# Nanobody design against the YcgL domain-containing protein CVV10_02780

Target, CVV10_02780 from Gammaproteobacteria: MDDKRLLCTVYRSPKREGMYLYVRKDADLGELPEGLRKVFGAPALAMNLLLHAGRPLARVPVETVMTAIREQGFYLQMPPAESEPPLPLARNPDDA

Starting nanobody (VHH): QVQLVETGGGLVQAGGSLRLSCVASGGTDSIKTIGWFRQAPGKERDFVAGIILSVDVTYYQDSVKGRFTISRDNAKNTVYLQMNSLKPEDTAVYYCKATVYIDRIRGRLAEVWGRGTLVTVSS

Here is the predicted structure of the unmutated complex.
Amino acid sequence: MDDKRLLCTVYRSPKREGMYLYVRKDADLGELPEGLRKVFGAPALAMNLLLHAGRPLARVPVETVMTAIREQGFYLQMPPAESEPPLPLARNPDDA
Amino acid sequence: QVQLVETGGGLVQAGGSLRLSCVASGGTDSIKTIGWFRQAPGKERDFVAGIILSVDVTYYQDSVKGRFTISRDNAKNTVYLQMNSLKPEDTAVYYCKATVYIDRIRGRLAEVWGRGTLVTVSS
């Protein structure tokens, strides 16, 4: 209905501190990718949040989160860089 | 600057298969996600499949689940989209998109798009 607003539920991961999952409030968590559910663990409710352009988020543009939820059904926020695991793509030796 | 190049598009008969490649270069250790999108003539660009690299999580649009598989080869900085059981409605320009950290401490992201590769599925 209102493309300018999105009622969202935020979950905290019990397995990875600093990892959060954003979904529509009425989302069926069983429909999320199985790999995501395994990595994330049992979702712990953190808050409900009304997303819109007038509500800035601390670490990511609100539009990025809303677009991901609408296109992909979820947005996964990764932990900060100092706690993040090594990247999986091999580094090109010529990338300086 | 991260750059993406798609290859592997072409003409294929319905029921056939194609594999698309998205080769990433330039700062590839900053990439959070790689995804495939497609745009058919006269339609909006639609999500197809994606991967979150650090946790190896793949996810798919319902219409392609079981037919399309996203995978990667870290040594080649390449993400693949294996497309099986192709249908005429899969005809589109397929784009690779990366979300890239520009500030890991604050979690700021930018989007980078490839130029696209055309897939035509004939009946």
């Amino acid at each position: 209905m209102d493309d300018k607003r999105l009622l969202c539920t935020v979950y905290r991961s019990p397995k990875r501190e600093g990892m959060y999952l954003y979904v529509r409030k009425d989302a069926d968590l069983g429909e999320l990718p199985e790999g995501l559910r395994k990595v994330f663990g049992a979702p712990a409710l953190a808050m409900n949040l009304l997303l819109h352009a007038g509500r800035p988020l601390a670490r990511v543009p609100v539009e990025t989160v809303m677009t991901a939820i609408r296109e992909q059904g979820f947005y996964l926020q990764m932990p900060p860089a100092e706690s993040e695991p090594p990247l999986p793509l091999a580094r090109n030796p010529d990338d300086a | 600057q991260v750059q993406l190049v798609e290859t592997g598009g072409g003409l294929v008969q319905a029921g056939g298969s194609l594999r698309l490649s998205c080769v990433a270069s330039g700062g590839t250790d900053s990439i959070k996600t790689i995804g495939w999108f497609r745009q058919a003539p006269g339609k909006e660009r639609d999500f197809v499949a994606g991967i979150i690299l650090s946790v190896d999580v793949t996810y798919y649009q319902d219409s392609v689940k079981g037919r399309f598989t996203i995978s990667r080869d870290n040594a080649k900085n390449t993400v693949y989209l294996q497309m099986n059981s192709l249908k005429p409605e899969d005809t589109a320009v397929y784009y690779c998109k990366a979300t890239v950290y520009i500030d890991r401490i604050r979690g700021r992201l930018a989007e980078v798009w490839g130029r696209g590769t055309l897939v035509t599925v004939s009946s």

The site spanned a strand of the target (Tyr75, Leu76), neighboring Gln72 and Phe74, and a helical patch (Gly35, Leu36, Val39). The nanobody's CDR2 lay against the helix, Phe74 and Leu76, while Lys32 in its CDR1 hydrogen-bonded to the strand. Residues are numbered sequentially along each chain, without an antibody scheme.

Every structure and outcome here was predicted, and none rests on a binding measurement.

## Trial 1: G107L

G107L was predicted to boost binding greatly over the starting design. Glycine at this CDR3 position had only grazed the target's Arg59, whereas leucine packed against Arg59, Gln77 and Pro80, probably burying their nonpolar portions. The nanobody repositioned, its Arg104 formed a backbone-to-backbone hydrogen bond with target Ala81, and its Ile105 settled against target Glu82. This variant became the current lead.

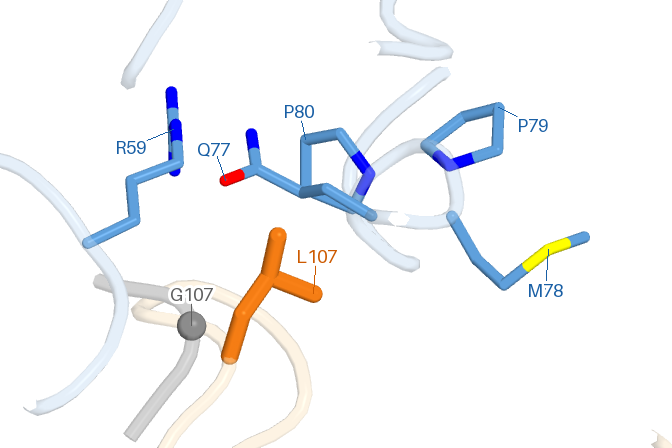
G107L beside target Arg59, Gln77 and Pro80, with the old side chain gray, the new one orange and target residues blue. In every panel, a dashed line is a polar contact in that particular model; the discussion ignores those that don't recur across predictions.

## Trial 2: D29S + I105R + L107Q

With D29S + I105R + L107Q, the modelled interface deteriorated. The polar Gln107 reached only the target's Arg59, and Arg105 lost isoleucine's backbone hydrogen bond to that residue and its packing on Glu82. The pose moved and the bond to target Ala81 disappeared. Ser29 in CDR1 merely brushed target Ala90, so the CDR3 changes seemed the likelier cause.

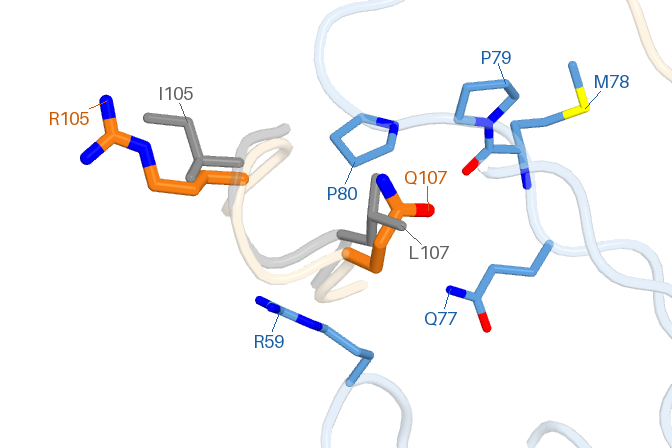
L107Q and I105R near target Arg59, Gln77 and Pro80, with the old binder laid onto the new pose.

## Trial 3: Y59S + I105R + R106L

Y59S + I105R + R106L left predicted binding about the same. Ser59 in CDR2 still hydrogen-bonded to the target's Gln72 and touched Phe74, although some nearby packing was lost. Arg105 kept the backbone bond to target Arg59 and leaned on Ala81 instead of Glu82. Position 106 stayed peripheral, and the current lead was retained.

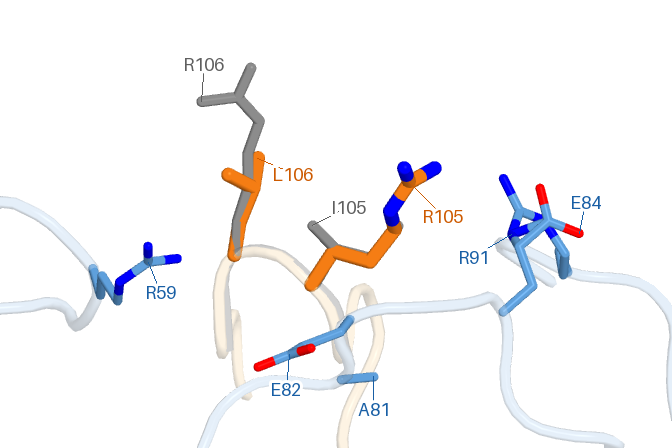
I105R and R106L near target Arg59, Ala81 and Glu82, with the old binder laid onto the new pose.

## Trial 4: K32Y + R106G + L107T

The K32Y + R106G + L107T variant was expected to be a much weaker binder. Tyr32 packed on the target's Tyr75 and Met78 and kept lysine's hydrogen bond to the Leu76 backbone. The short Thr107, however, no longer reached target Gln77 or Pro80. In a shifted pose, CDR3 lost its backbone bonds to target Arg59 and Ala81, perhaps partly because Gly106 loosened the loop.

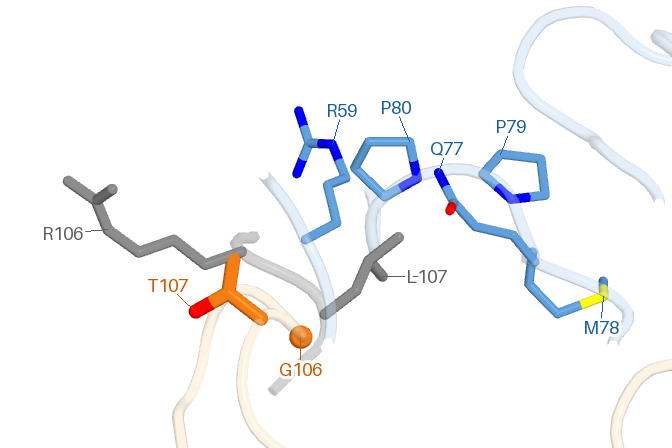
L107T and R106G near target Arg59, Gln77 and Pro80.

## Trial 5: K32Y

On its own, K32Y was predicted to weaken binding sharply. Tyrosine preserved the hydrogen bond to the target's Leu76 backbone and, along with the nanobody's Val55, gained contact with Met78. But lysine's bond to target Tyr75 vanished with no packing there to replace it, and Ile105 in CDR3 came away from target Glu82. These losses may have outweighed the gains.

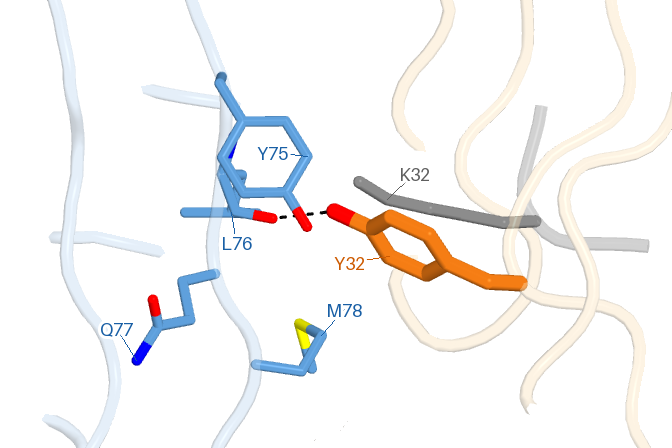
K32Y beside target Tyr75, Leu76 and Met78.

## Trial 6: I52L + V57I + L107F

Predicted binding diminished greatly with I52L + V57I + L107F, and no reliable pose emerged. All three swaps altered packed side chains: Ile52 had rested on the target's Phe74 and Leu76, Val57 on Gly35 and Leu36, and Leu107 on Arg59, Gln77 and Pro80. The replacements were hydrophobic too, so shape or size may have been the problem.

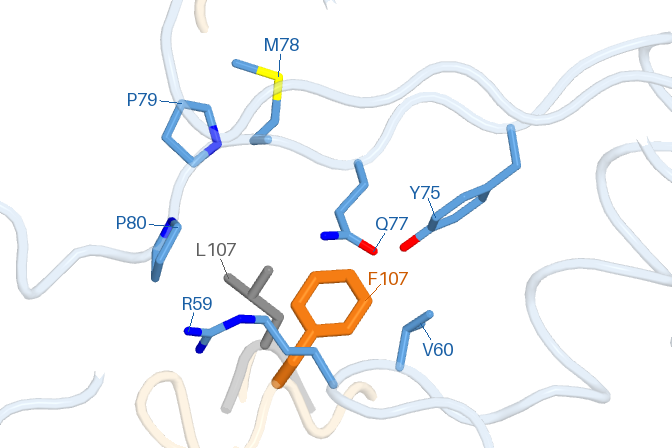
L107F near target Arg59, Gln77 and Pro80, with the variant laid onto the earlier design's pose.

## Trial 7: K32Y + S54A + Y59F

K32Y + S54A + Y59F was predicted to strengthen binding, and all three swaps entered the current lead. Tyr32 packed on the target's Tyr75 and Met78 while hydrogen-bonding to the Leu76 backbone, and the nanobody's Val55 also reached Met78. Phe59 gave up the hydrogen bond to target Gln72 but still packed on Gln72 and Phe74. Ala54, like serine, only skimmed target Met78.

Since K32Y alone had fared badly, the gain needed one or both CDR2 swaps. Removing their hydroxyls may have suited this largely nonpolar surface, but neither was tested separately.

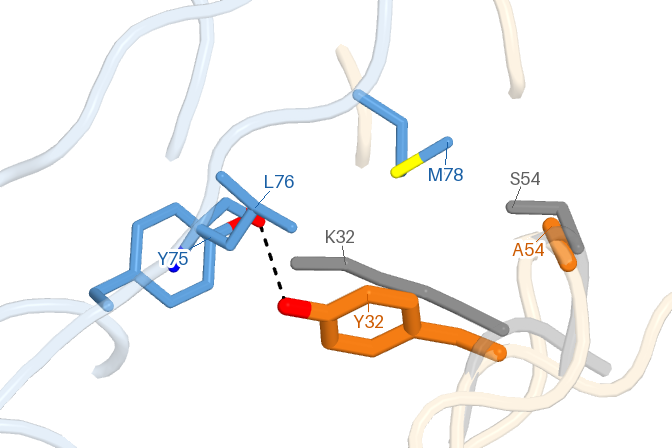
K32Y and S54A near target Tyr75, Leu76 and Met78.

## Trial 8: Y101L

The modelled interface deteriorated badly with Y101L. Tyr101 in CDR3 had made only slight contact with the target's Met78, and leucine made no stable contact. Yet the pose changed, Tyr32 left target Tyr75, and Arg104 lost its bond to target Ala81. The aromatic ring may have supported the nanobody's own loops.

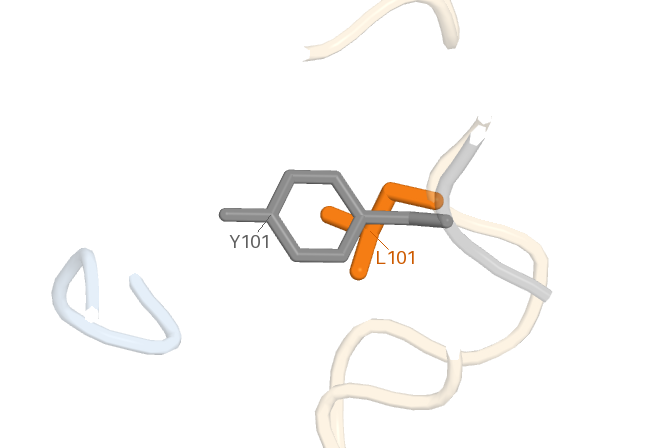
Y101L, with the old binder laid onto the new pose and no target residue close enough to be drawn.

## Trial 9: F59Y + I105R + R108L

F59Y + I105R + R108L was expected to give a weaker binder. Tyr59 added packing on the target's Pro33 without regaining the Gln72 hydrogen bond. Leu108 packed on target Pro61, and the nanobody's Lys97 formed a salt bridge with target Glu71. Arg105 kept its backbone bond but lost the packing on target Glu82. With more gained than lost, the contacts did not readily explain the result.

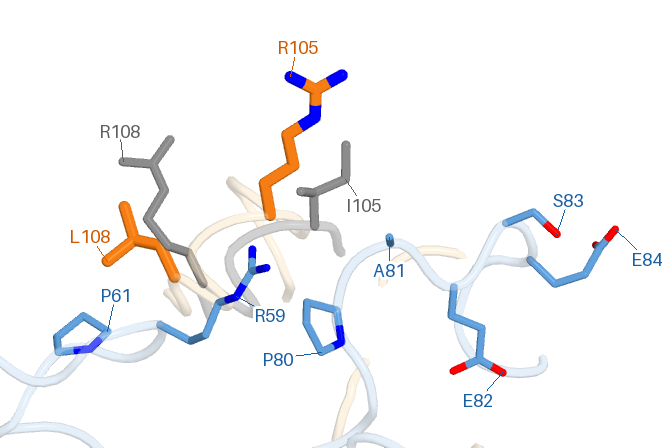
I105R and R108L near target Arg59, Pro61 and Glu82.

## Trial 10: L109A

L109A was predicted to diminish binding severely. Leu109 in CDR3 had lightly touched the target's Thr64 and Tyr75, whereas alanine sat against Pro61 in an altered pose. The loop lost its backbone bonds to target Arg59 and Ala81, and Leu107 slipped off target Gln77. Leucine's bulk had probably helped hold CDR3 in position.

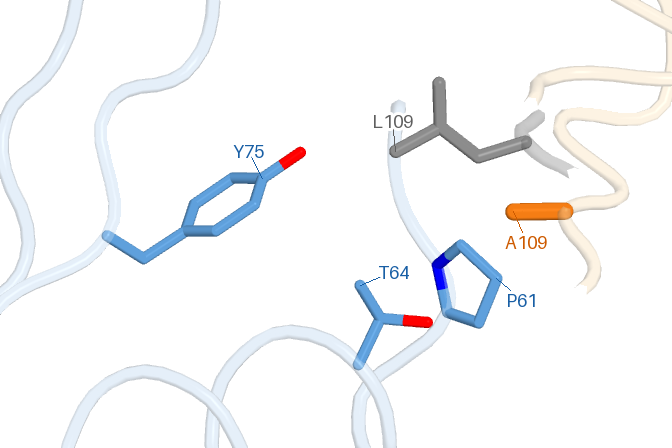
L109A near target Pro61, Thr64 and Tyr75.

## Trial 11: Y32W + V57Y + R106E

The Y32W + V57Y + R106E variant was expected to be a far weaker binder, and it could not be placed with confidence. Trp32 lacked the hydroxyl available to bond with the target's Leu76 backbone, Tyr57 put a large ring where valine had met the helix, and Glu106 reversed a charge. Any of these could have been responsible.

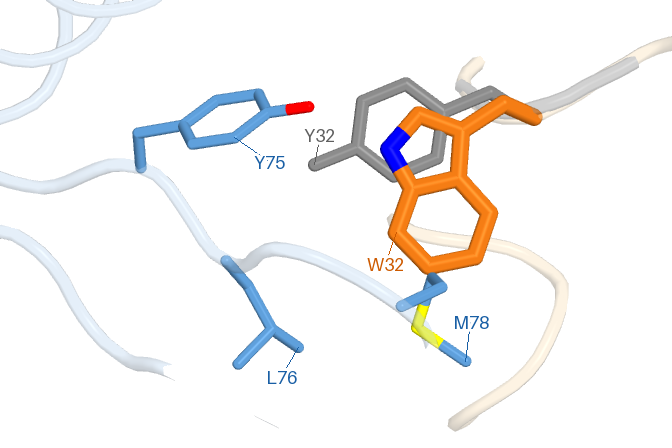
Y32W near target Tyr75, Leu76 and Met78, with the variant laid onto the earlier design's pose.

## Trial 12: V57I + I105H + L107I

V57I + I105H + L107I was predicted to weaken binding substantially. Ile57 extended valine's contacts to the target's Pro33 and Val39. In CDR3, though, Ile107 held only target Arg59, His105 lost the backbone bond to that residue, and the bond to target Ala81 went too. Isoleucine branches closer to the backbone than leucine, which may have kept Ile107 from reaching target Gln77 and Pro80.

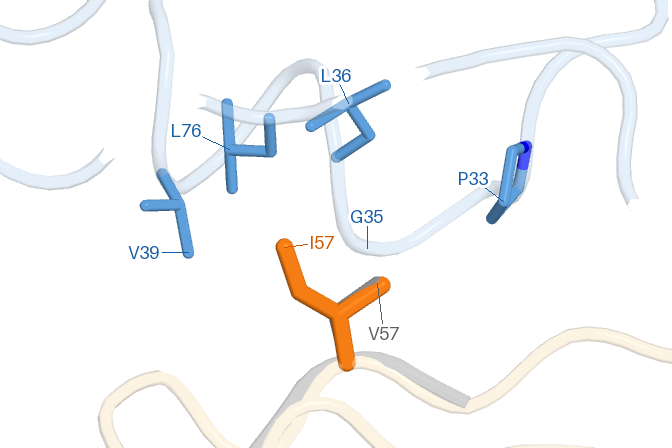
V57I against target Pro33, Gly35, Leu36 and Val39.

## Trial 13: T58V + F59W + R104A

With T58V + F59W + R104A, the modelled interface deteriorated markedly. Trp59 kept the packing on the target's Gln72 and Phe74, reached Pro33 and hydrogen-bonded to Gln72. Val58 remained marginal, and Ala104 retained the backbone bond to target Ala81. These contacts did not account for the decline.

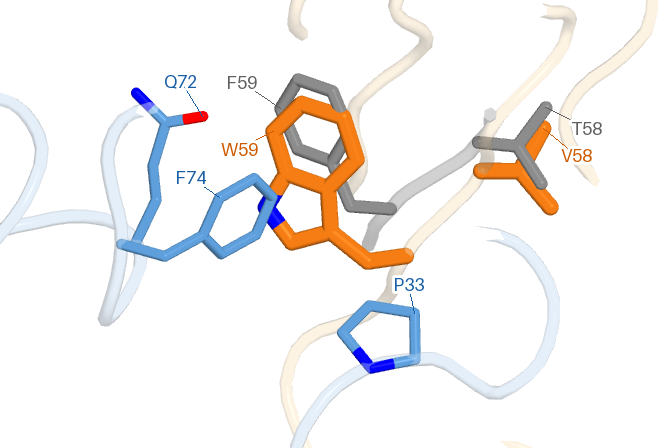
F59W and T58V near target Pro33, Gln72 and Phe74.

## Trial 14: I105Y

I105Y made little difference to predicted binding, and the current lead stayed. The backbone hydrogen bond to the target's Arg59 survived, while the ring packed on Ser83 and Glu84 in place of Glu82. This stretch of the target apparently accepted either large side chain.

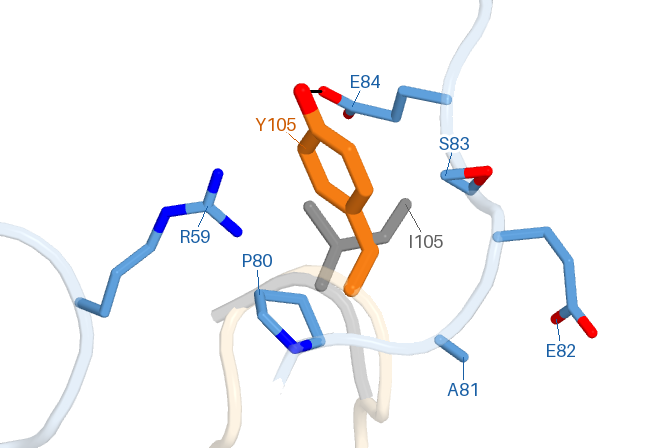
I105Y near target Arg59, Glu82, Ser83 and Glu84.

## Trial 15: Y32F

A large drop in predicted binding followed Y32F. Without the hydroxyl, the ring lost its hydrogen bond to the target's Leu76 backbone and its packing on Tyr75, keeping only Met78. That bond probably anchored the ring, and a new salt bridge from the nanobody's Lys97 to target Glu71 did not compensate.

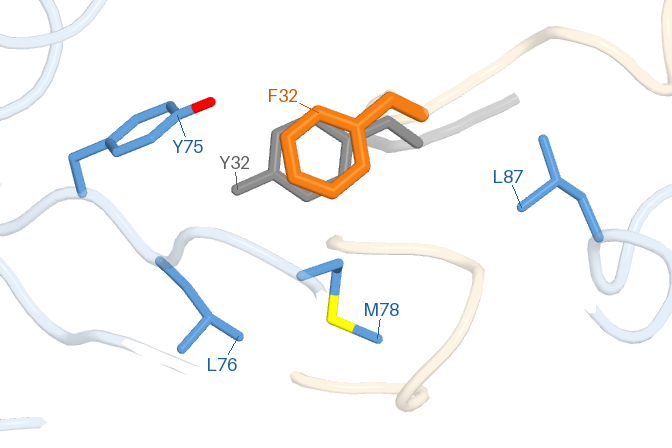
Y32F beside target Tyr75, Leu76 and Met78.

## Trial 16: L107G

The reversion L107G was predicted to weaken binding greatly. Glycine gave up the packing on the target's Gln77 and Pro80 and scarcely met Arg59. As the pose shifted, CDR3 lost its backbone bonds to target Arg59 and Ala81, and Tyr32 left target Tyr75. Mirroring trial 1, this suggested that Leu107 helped seat the whole nanobody.

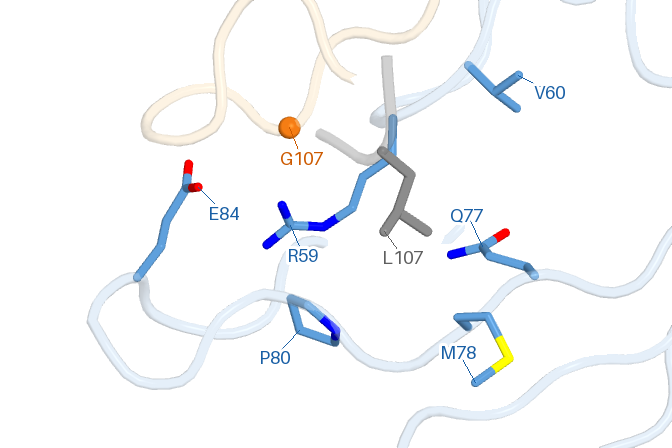
L107G near target Arg59, Gln77 and Pro80.

## Trial 17: Y32L + L107F + R108A

Y32L + L107F + R108A was expected to yield a much weaker binder, with no dependable pose. Leu32 had no side-chain donor for the target's Leu76 backbone, and Ala108 replaced an arginine only lightly touching target Pro61. Phe107 had also appeared in trial 6 and may have been too bulky, but it was never tested alone.

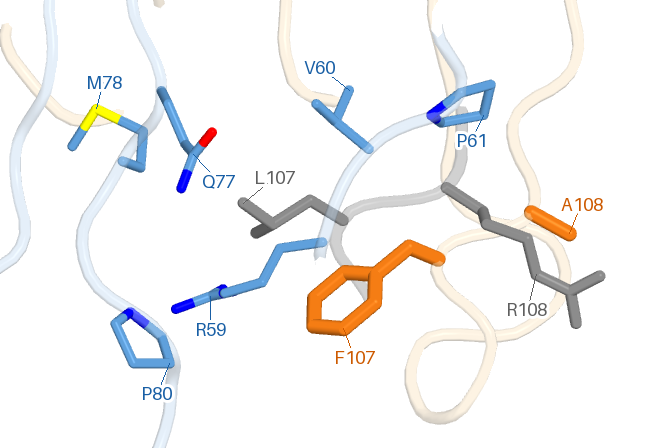
L107F and R108A near target Arg59, Pro61 and Pro80, with the variant laid onto the earlier design's pose.

## Trial 18: I105N

I105N was predicted to diminish binding. Asparagine lost both the packing on the target's Glu82 and the backbone bond to Arg59. Given that tyrosine was tolerated, a smaller polar side chain probably offered too little packing to steady this part of CDR3.

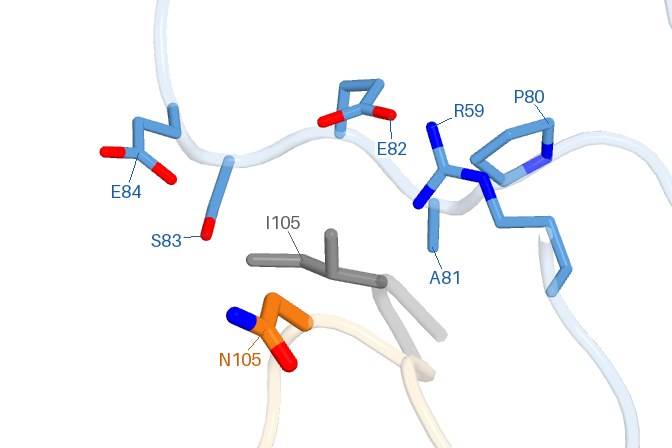
I105N near target Arg59 and Glu82.

## The best design

The best design came from trial 7 and carried K32Y + S54A + Y59F + G107L. It was expected to be a far stronger binder than the start, with moderate confidence in the modelled interface.

Final sequence: QVQLVETGGGLVQAGGSLRLSCVASGGTDSIYTIGWFRQAPGKERDFVAGIILAVDVTFYQDSVKGRFTISRDNAKNTVYLQMNSLKPEDTAVYYCKATVYIDRIRLRLAEVWGRGTLVTVSS

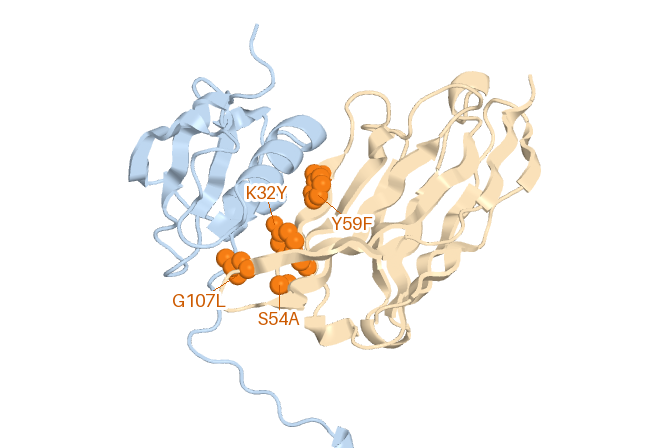
The whole final complex, with the target pale blue, the binder pale orange and side chains that differ from the start as orange spheres.

## What this target wants

The predictions most clearly favored leucine at nanobody position 107, packed against the target's Arg59, Gln77 and Pro80. Beside it, they favored backbone hydrogen bonds from positions 104 and 105 to target Ala81 and Arg59, with a large side chain such as isoleucine or tyrosine at 105. Tyr101 and Leu109 were worth keeping despite little direct contact.

At nanobody position 32, the models favored a hydrogen-bond donor for the target's Leu76 backbone, with tyrosine helping only alongside Ala54 and Phe59. The rest of the interface relied on nonpolar CDR2 residues: Ile52 and Phe59 around target Phe74, and Val55 and Val57 against the helix.

The predictions argued against glycine at 107, phenylalanine at 32, leucine at 101, asparagine at 105 and alanine at 109. Other replacements at 107 and larger residues at 57 also fared poorly, though only in combinations. Extra contacts elsewhere did not rescue designs whose CDR3 had lost its hold.